The target was the bacterial hydrogenase assembly protein HypC.

Target sequence: MCLGIPGKVIEIWEEAGTRMSTVEFGGTTKTVCLAYLPDMQVGEYTIVHAGFAITRLDEASANETLQMFADLGVLDDELAGEQPDRHETPGDMKRNSA

Starting antibody Fv, numbered sequentially along each chain: VH: QVQLVQSGAEVKKPGSSVKVSCKASGGSIINEIISWVRQAPGQGLEWMGWILSIFGLINYAQKFQGRVIITADESSNTAYMELNSLKSEDTAVYYCAKHFIEEDDETGYDYPVALDIWGQGTMVTVSS VL: DIVLTQTPLSLPVSLGDQASISCRSSQSLLDSDGNTMLHWYLQKPGQSPKLLIYKVSNRFSGVPDRFSGSGSGTDFTLKISRVEAEDLGVYFCSQINLVLPTTFGAGTKLELK

Co-folded model of the target and the binder:
Amino acid sequence: MCLGIPGKVIEIWEEAGTRMSTVEFGGTTKTVCLAYLPDMQVGEYTIVHAGFAITRLDEASANETLQMFADLGVLDDELAGEQPDRHETPGDMKRNSA
Amino acid sequence: QVQLVQSGAEVKKPGSSVKVSCKASGGSIINEIISWVRQAPGQGLEWMGWILSIFGLINYAQKFQGRVIITADESSNTAYMELNSLKSEDTAVYYCAKHFIEEDDETGYDYPVALDIWGQGTMVTVSS
Amino acid sequence: DIVLTQTPLSLPVSLGDQASISCRSSQSLLDSDGNTMLHWYLQKPGQSPKLLIYKVSNRFSGVPDRFSGSGSGTDFTLKISRVEAEDLGVYFCSQINLVLPTTFGAGTKLELK
């Protein structure tokens, strides 16, 4: 299974009784459902699958994870605190092709 | 390509339960988002719920909450839908179907889209 | 719940005709990421539904280019430029939502006159 990189929760709201969030992956934001991690807070990091937050990470753990991917050549150095300014997962970590 | 094969037709009495199986081949069922959809004779399609088993994510339509149990078993590569307290209006063809996933190439963020692979359907008849 | 209303419910055609099927949603299907998760399925007699069009206008693999989808917000249309015998059956629109239940239109039966 290919999982995306950790993203930072920057906004939370409620929709139809379910907590929803905006999650930032570098400079790109996506809407992420918090139904299965309902105690997530702004500023925390998550790993997302199928539109749902599945793992909760503090900033230190998220930065370690991002640095590990950068060291393996999978991530842009800026996401791990290095230049250049890119936010994609190197190597195209797709789970499926449709 | 994933294929989904369902268990055979069943005839049930009111008040009983049915458990329909959905066996995957060509992929692992625990990595797929599997929805259950039913169709009463001559009627449209009604979504019952979905499961993404590898992360323990399950969602039931409100109408079926408390009566439906959706599970998956990795070792047999099979998803199940159990419907309890059957009534005559539960007579329908029951389908399992999987969502395909689109992925954002830059971030690896992924999200479910349409139901691309459907099982053949299982007729469940509830009668006295 | 999001209600999808299809019109017409029955559409008699001759082979070679153009066909147009409407799906109207009770609320906008444009999500906060700019996606519209409105999909079209065909159910041929005695078969399971099959995916035709996803996200309004994208033809699924193997679907002929005589099928096209369009629309935005609450109003969506499926068109068949030249109906063939294998196109007969019931067409469903559907919407998928992470929060609200997935719903389907009641269906449009495409049938010979």

All structures and shifts in binding were computed, and none was measured.

## Variant 1

H:Leu57Met, H:Asp104Trp and L:Ser32Ala were combined (H: and L: mark the binder's heavy and light chains; unprefixed residues are the target's). The leucine had packed against Tyr36 and Phe52, the aspartate had salt-bridged Lys30, and the serine had hydrogen-bonded to Thr31. Predicted binding improved, and this became the running best. Methionine kept both aromatic partners, tryptophan lay against Lys30, and alanine only grazed Thr31. Nonpolar contact with the lysine's long side chain may have offset the lost polar bonds.

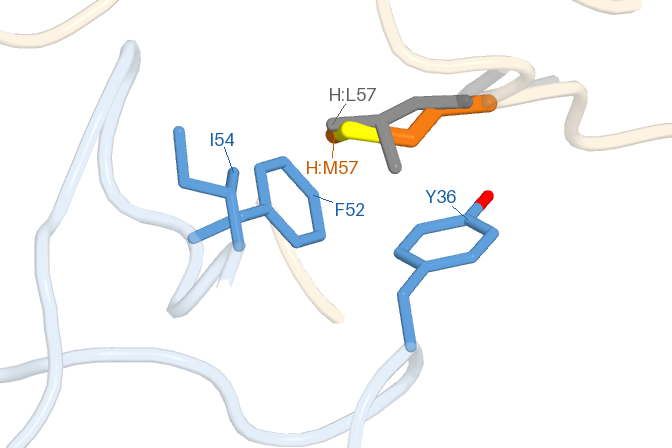
H:Leu57Met near Tyr36, Phe52 and Ile54, with the old side chain gray, the new orange and target residues blue. The close-ups each come from a single predicted structure, whose polar contacts are dashed; only those that persist from model to model count as bonds in the text.

## Variant 2

H:Glu32Phe and H:Gly108Trp replaced residues with little target contact, while H:Asp110Lys replaced a CDR-H3 residue hydrogen-bonded to His49, Ala50 and Gly51. In the model, these changes appeared to compromise binding severely. No reliable pose emerged, though lysine may have been too long for that hydrogen-bonded site.

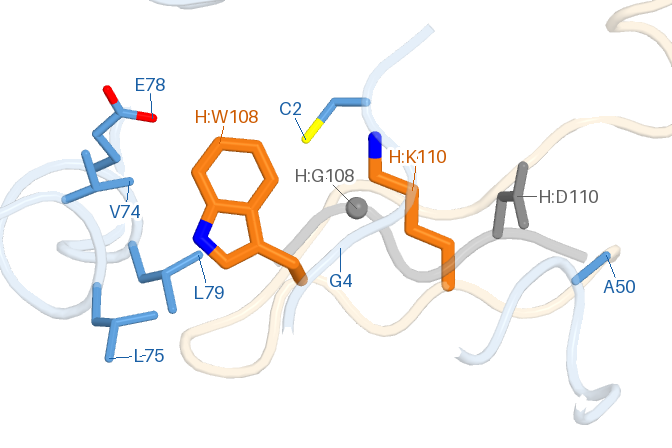
H:Gly108Trp and H:Asp110Lys near Cys2, Gly4 and Ala50.

## Variant 3

H:Asn31Tyr, H:Glu106Asp and H:Tyr109Lys came next. The asparagine had brushed Met1, and the glutamate had sat near the like-charged Asp76. The tyrosine had packed against Phe25, Lys30 and Val48 and hydrogen-bonded to the Thr31 backbone. Computed binding worsened greatly. The pose was uncertain, but a positive charge plausibly suited a largely nonpolar site beside Lys30 poorly.

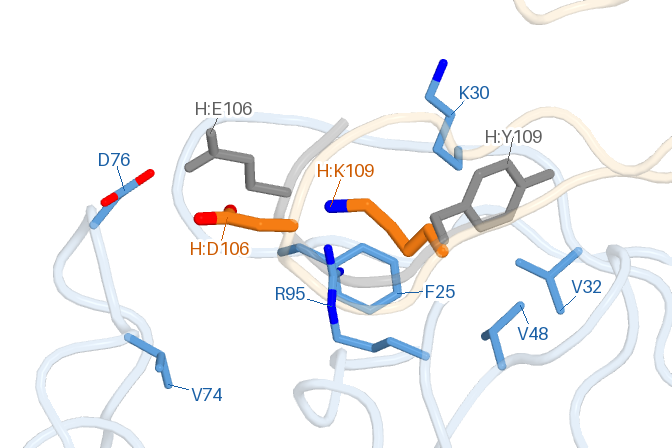
H:Tyr109Lys and H:Glu106Asp near Phe25, Lys30, Val48 and Asp76.

## Variant 4

H:Asn31Gln and H:Tyr109Arg revisited two of those positions, alongside H:Phe55Ile in CDR-H2, where the ring had touched Met1, His49 and Ile54. Predicted binding suffered. The binder again could not be placed confidently. Losing either aromatic ring could have been responsible.

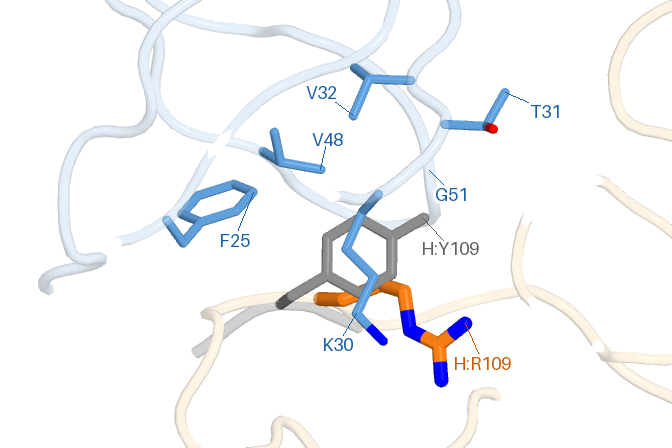
H:Tyr109Arg near Phe25, Lys30 and Val48.

## Variant 5

H:Met57Ser, H:Asp110Tyr and L:Leu98Arg altered the contacts with Tyr36 and Phe52, with His49 through Gly51, and with Gly51 and Phe52, respectively. As a result, expected affinity fell sharply. No dependable pose was found. Polar replacements for two nonpolar neighbors of Phe52, or crowding at H:110, may have contributed.

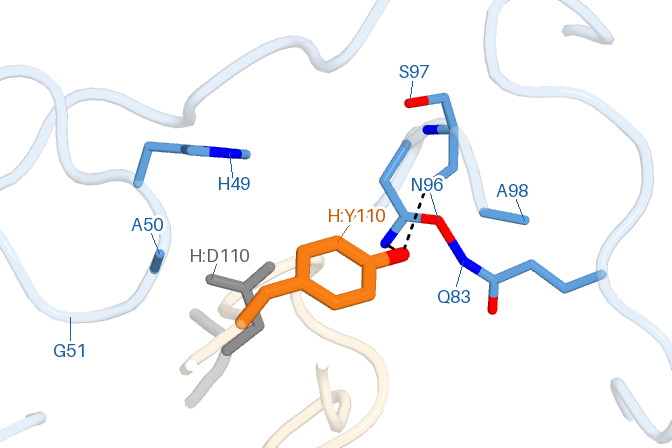
H:Asp110Tyr near His49, Ala50 and Gly51.

## Variant 6

L:Val99Met and L:Leu100Phe lay in CDR-L3, where valine had touched Thr18 and Met20 and leucine had skimmed Ala16. Binding would probably be little altered by this pair, which was not kept. Methionine reached Met20 and Cys33 and phenylalanine reached Glu15, while L:Leu98 lost Gly51. Gains and losses may have balanced.

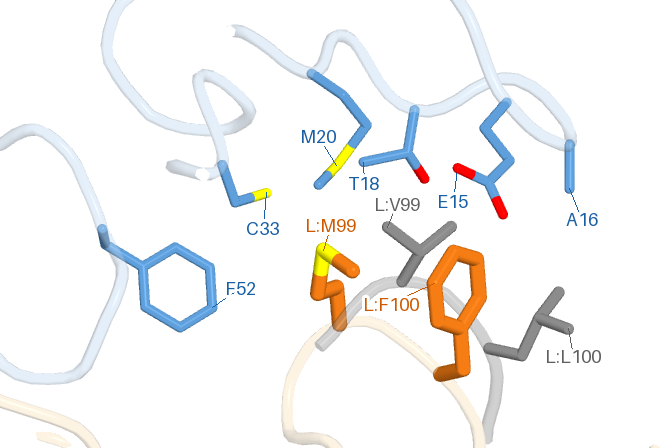
L:Val99Met and L:Leu100Phe near Glu15, Met20 and Cys33.

## Variant 7

H:Ile101Leu replaced a residue with no lasting target contact, and L:Leu100Tyr replaced the leucine skimming Ala16. The pair appeared to boost modelled binding and became the running best. The new leucine packed against Ala50 and the tyrosine against Ala16. Both plausibly helped by covering small nonpolar side chains.

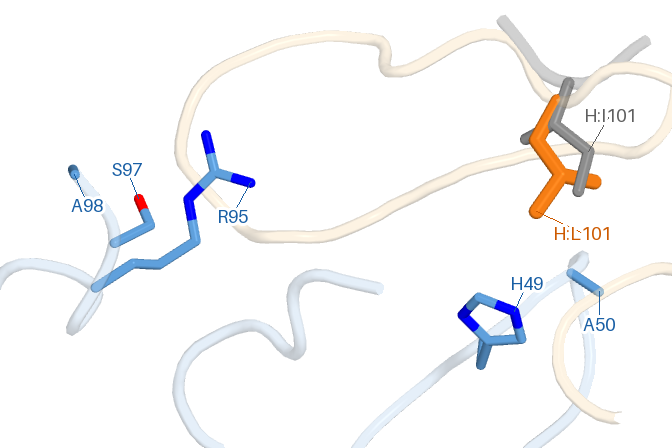
H:Ile101Leu near His49 and Ala50.

## Variant 8

H:Gly108Val added a side chain where glycine had grazed Gly4, and L:Tyr100Asp removed the ring on Ala16. Computed binding worsened. Valine gained nothing, aspartate lost contact, and in the shifted pose H:Asp110 no longer bonded to the Ala50 backbone. A carboxylate was probably a poor substitute for nonpolar packing.

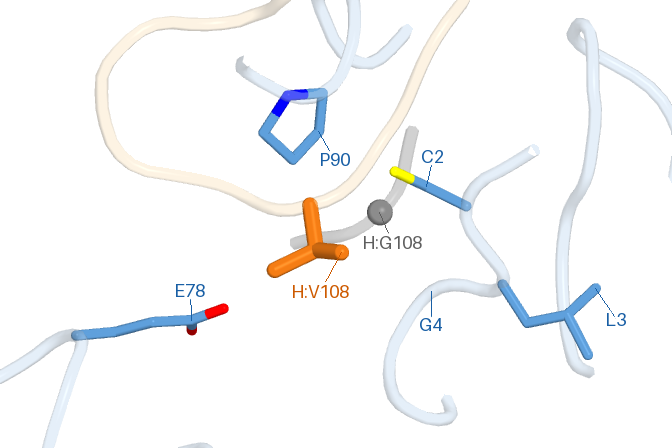
H:Gly108Val near Leu3 and Gly4, with the old binder laid onto the new pose.

## Variant 9

H:Ile58Val shortened a residue whose backbone bonded to Tyr36, and L:Val99Asn replaced one then touching Glu15 and Met20. Predicted binding suffered. The pose moved, the Tyr36 bond survived, and asparagine retained only Met20. A polar amide may have fitted there poorly, and a new salt bridge from H:Asp105 to Lys30 did not compensate.

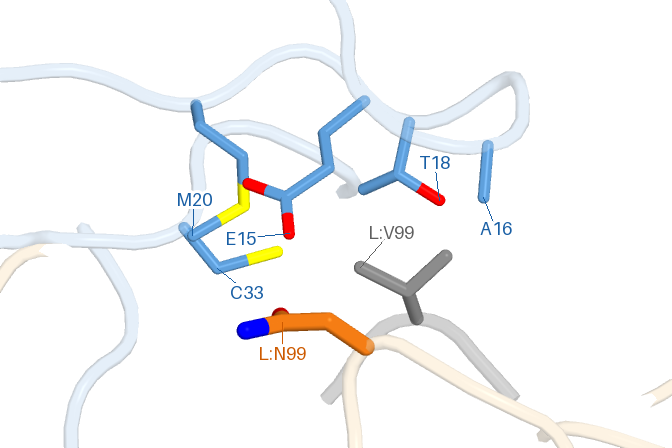
L:Val99Asn near Glu15, Thr18 and Met20.

## Variant 10

H:Leu52Tyr, H:Phe55Lys and H:Ile58Arg all lay in CDR-H2. Leucine had brushed His49 and Ala50, phenylalanine had covered Met1, His49 and Ile54, and isoleucine had supplied the backbone bond to Tyr36. Expected affinity decreased greatly. In the altered pose, tyrosine reached Ala50 and arginine kept the backbone bond, but lysine held only His49, and H:Ile54 left Met1. Uncovering the nonpolar Met1 and Ile54 probably outweighed the lysine's new hydrogen bond.

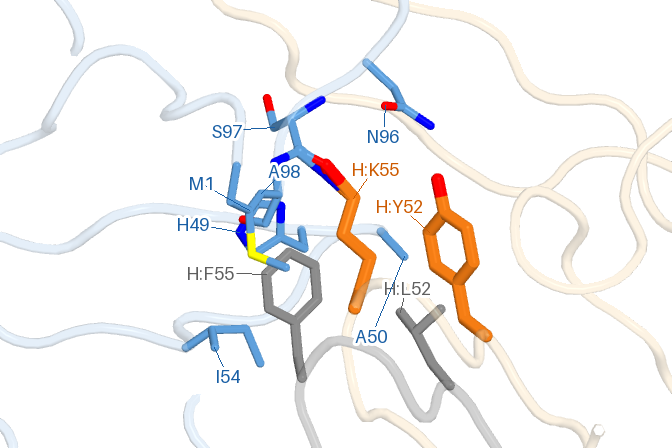
H:Phe55Lys and H:Leu52Tyr near Met1, His49, Ala50 and Ile54.

## Variant 11

H:Trp50Met removed a ring packed against Tyr36 and Phe52, while H:Glu106Ala replaced a residue without steady contact. These changes would probably compromise binding. Neither new residue engaged the target consistently, so the lost aromatic packing was the likelier cause.

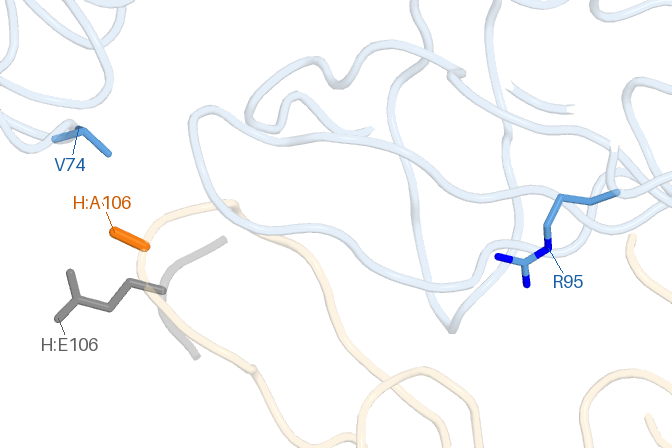
H:Glu106Ala near Val74 and Arg95.

## Variant 12

H:Thr107Leu replaced a residue that touched Phe25 and shared a backbone bond with Ile5, and H:Asp110Ser replaced the aspartate bonded to His49 through Gly51. The pair appeared neutral in the model and was not kept. The pose shifted, and leucine touched Thr28 instead. Serine lost His49 but bonded to the Ala50 and Gly51 backbone, suggesting that the negative charge was dispensable.

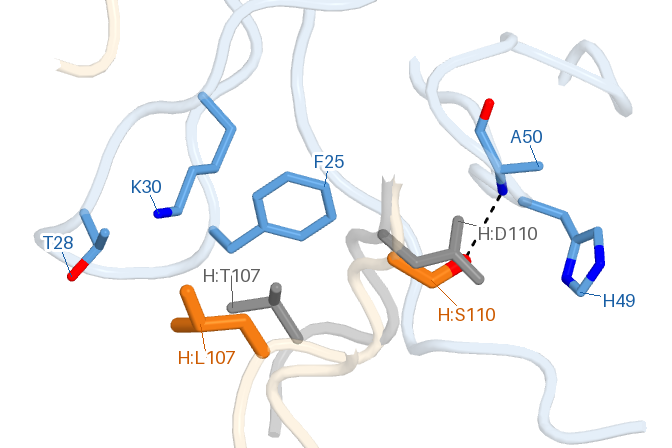
H:Asp110Ser and H:Thr107Leu near Phe25, Thr28, His49 and Ala50, with the old binder laid onto the new pose.

## Variant 13

H:Asn31Glu and H:Asp105Val replaced residues that grazed Met1 and Thr28, respectively, and H:Asp110Thr revisited the His49 site. Computed binding improved greatly, giving a new running best. In a shifted pose, glutamate packed against Met1, and valine against Gln83 and Arg86. Threonine kept the His49 hydrogen bond and bonded to the backbone of both Ala50 and Gly51. Its compact, polar side chain plausibly suited the site, although the gain could not be assigned to one change.

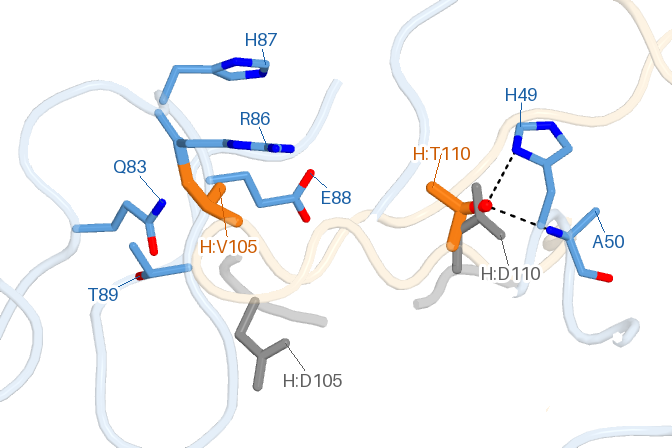
H:Asp110Thr and H:Asp105Val near His49, Ala50, Gln83 and Arg86, with the old binder laid onto the new pose.

## Variant 14

H:Gly108Leu, H:Tyr111Leu and L:Ile96Ser replaced residues that, in turn, grazed Gly4, packed against Gly51 and made no steady contact. Predicted binding was essentially unaffected, and the running best stood. With the pose shifted, H:Leu108 reached Leu3, Gly4 and Phe69, while H:Leu111 made only slight contact. H:Tyr109 gained Gly51 and L:Val99 lost Thr18, so the exchanges may have cancelled.

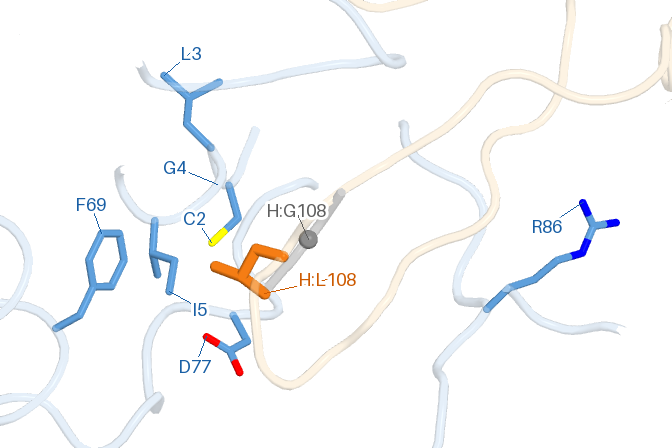
H:Gly108Leu near Leu3, Gly4 and Phe69.

## Variant 15

H:Phe100Lys, at a position without steady target contact, was paired with H:Gly108Leu beside Gly4. Expected affinity dropped steeply. Lysine did not engage the target, and leucine touched Ile5. The pose moved, gaining some contacts but losing H:Glu31 on Met1, H:Leu101 on Ala50 and the H:Thr107 bond to Ile5. The phenylalanine may have supported the shape of CDR-H3.

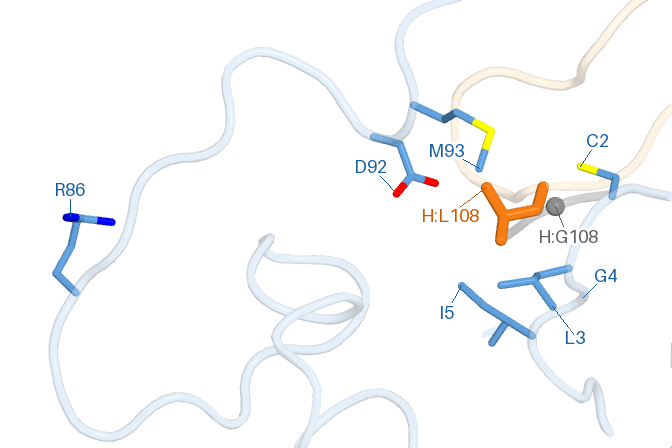
H:Gly108Leu near Gly4 and Ile5.

## Variant 16

H:Phe100Lys and H:Gly108Leu were joined by L:Ile96Ser; of the old residues, only the glycine had even grazed the target. Binding would probably be severely compromised by this combination. The pose shifted, H:Leu108 only brushed Leu3 and Phe69, and H:Leu101, H:Thr107 and H:Tyr111 lost packing. Because the latter two changes had been tolerated in variant 14, H:Phe100Lys was the likely cause, though it was never tested alone.

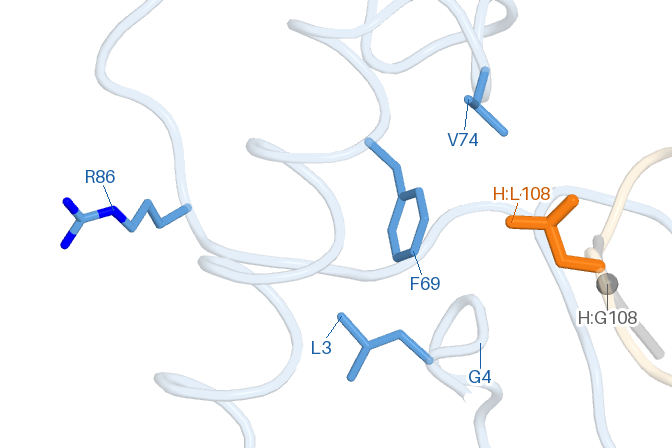
H:Gly108Leu near Leu3, Gly4 and Phe69.

## Final design

Variant 13 was the best overall, with a confidently modelled interface and far better predicted binding than the start. It carried H:Asn31Glu, H:Leu57Met, H:Ile101Leu, H:Asp104Trp, H:Asp105Val, H:Asp110Thr, L:Ser32Ala and L:Leu100Tyr.

Final sequence: VH: QVQLVQSGAEVKKPGSSVKVSCKASGGSIIEEIISWVRQAPGQGLEWMGWILSIFGMINYAQKFQGRVIITADESSNTAYMELNSLKSEDTAVYYCAKHFLEEWVETGYTYPVALDIWGQGTMVTVSS VL: DIVLTQTPLSLPVSLGDQASISCRSSQSLLDADGNTMLHWYLQKPGQSPKLLIYKVSNRFSGVPDRFSGSGSGTDFTLKISRVEAEDLGVYFCSQINLVYPTTFGAGTKLELK

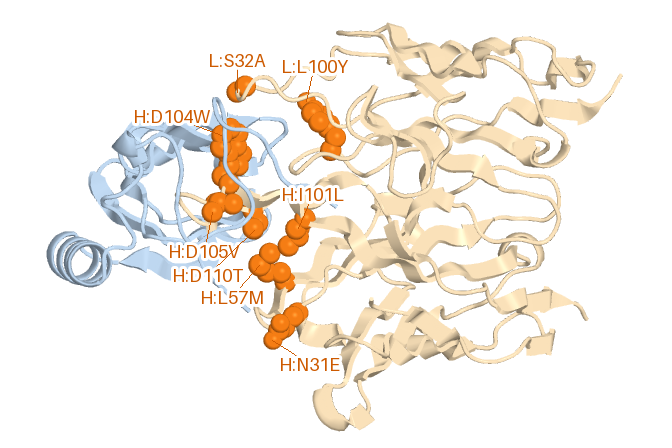
The final complex, with the target pale blue, the binder pale orange and side chains differing from the start as orange spheres.

The predictions favored nonpolar coverage around a hydrogen-bonded center. Aromatic residues were preferred at H:50 against Tyr36 and Phe52, at H:55 against Met1, His49 and Ile54, and at H:109 against Phe25, Lys30 and Val48. H:Met57 and L:Leu98 added nonpolar packing on Phe52. At the center, H:110 suited a small polar residue, with threonine in the best design bonding to His49 through Gly51. H:Thr107, H:Ile58 and L:Asp33 supplied further hydrogen bonds to Ile5, Tyr36 and Thr31.

Around these, the favored design placed nonpolar or aromatic side chains at H:101, H:104, H:105, L:99 and L:100, and salt-bridged H:Glu102 to Arg95 and H:Glu103 to Arg86. The predictions argued against positive charges in place of the aromatic contacts, long or bulky residues at H:110, asparagine at L:99, aspartate at L:100, and lysine at H:100, even though that position made no steady target contact. All these preferences were inferred from changes made in combination.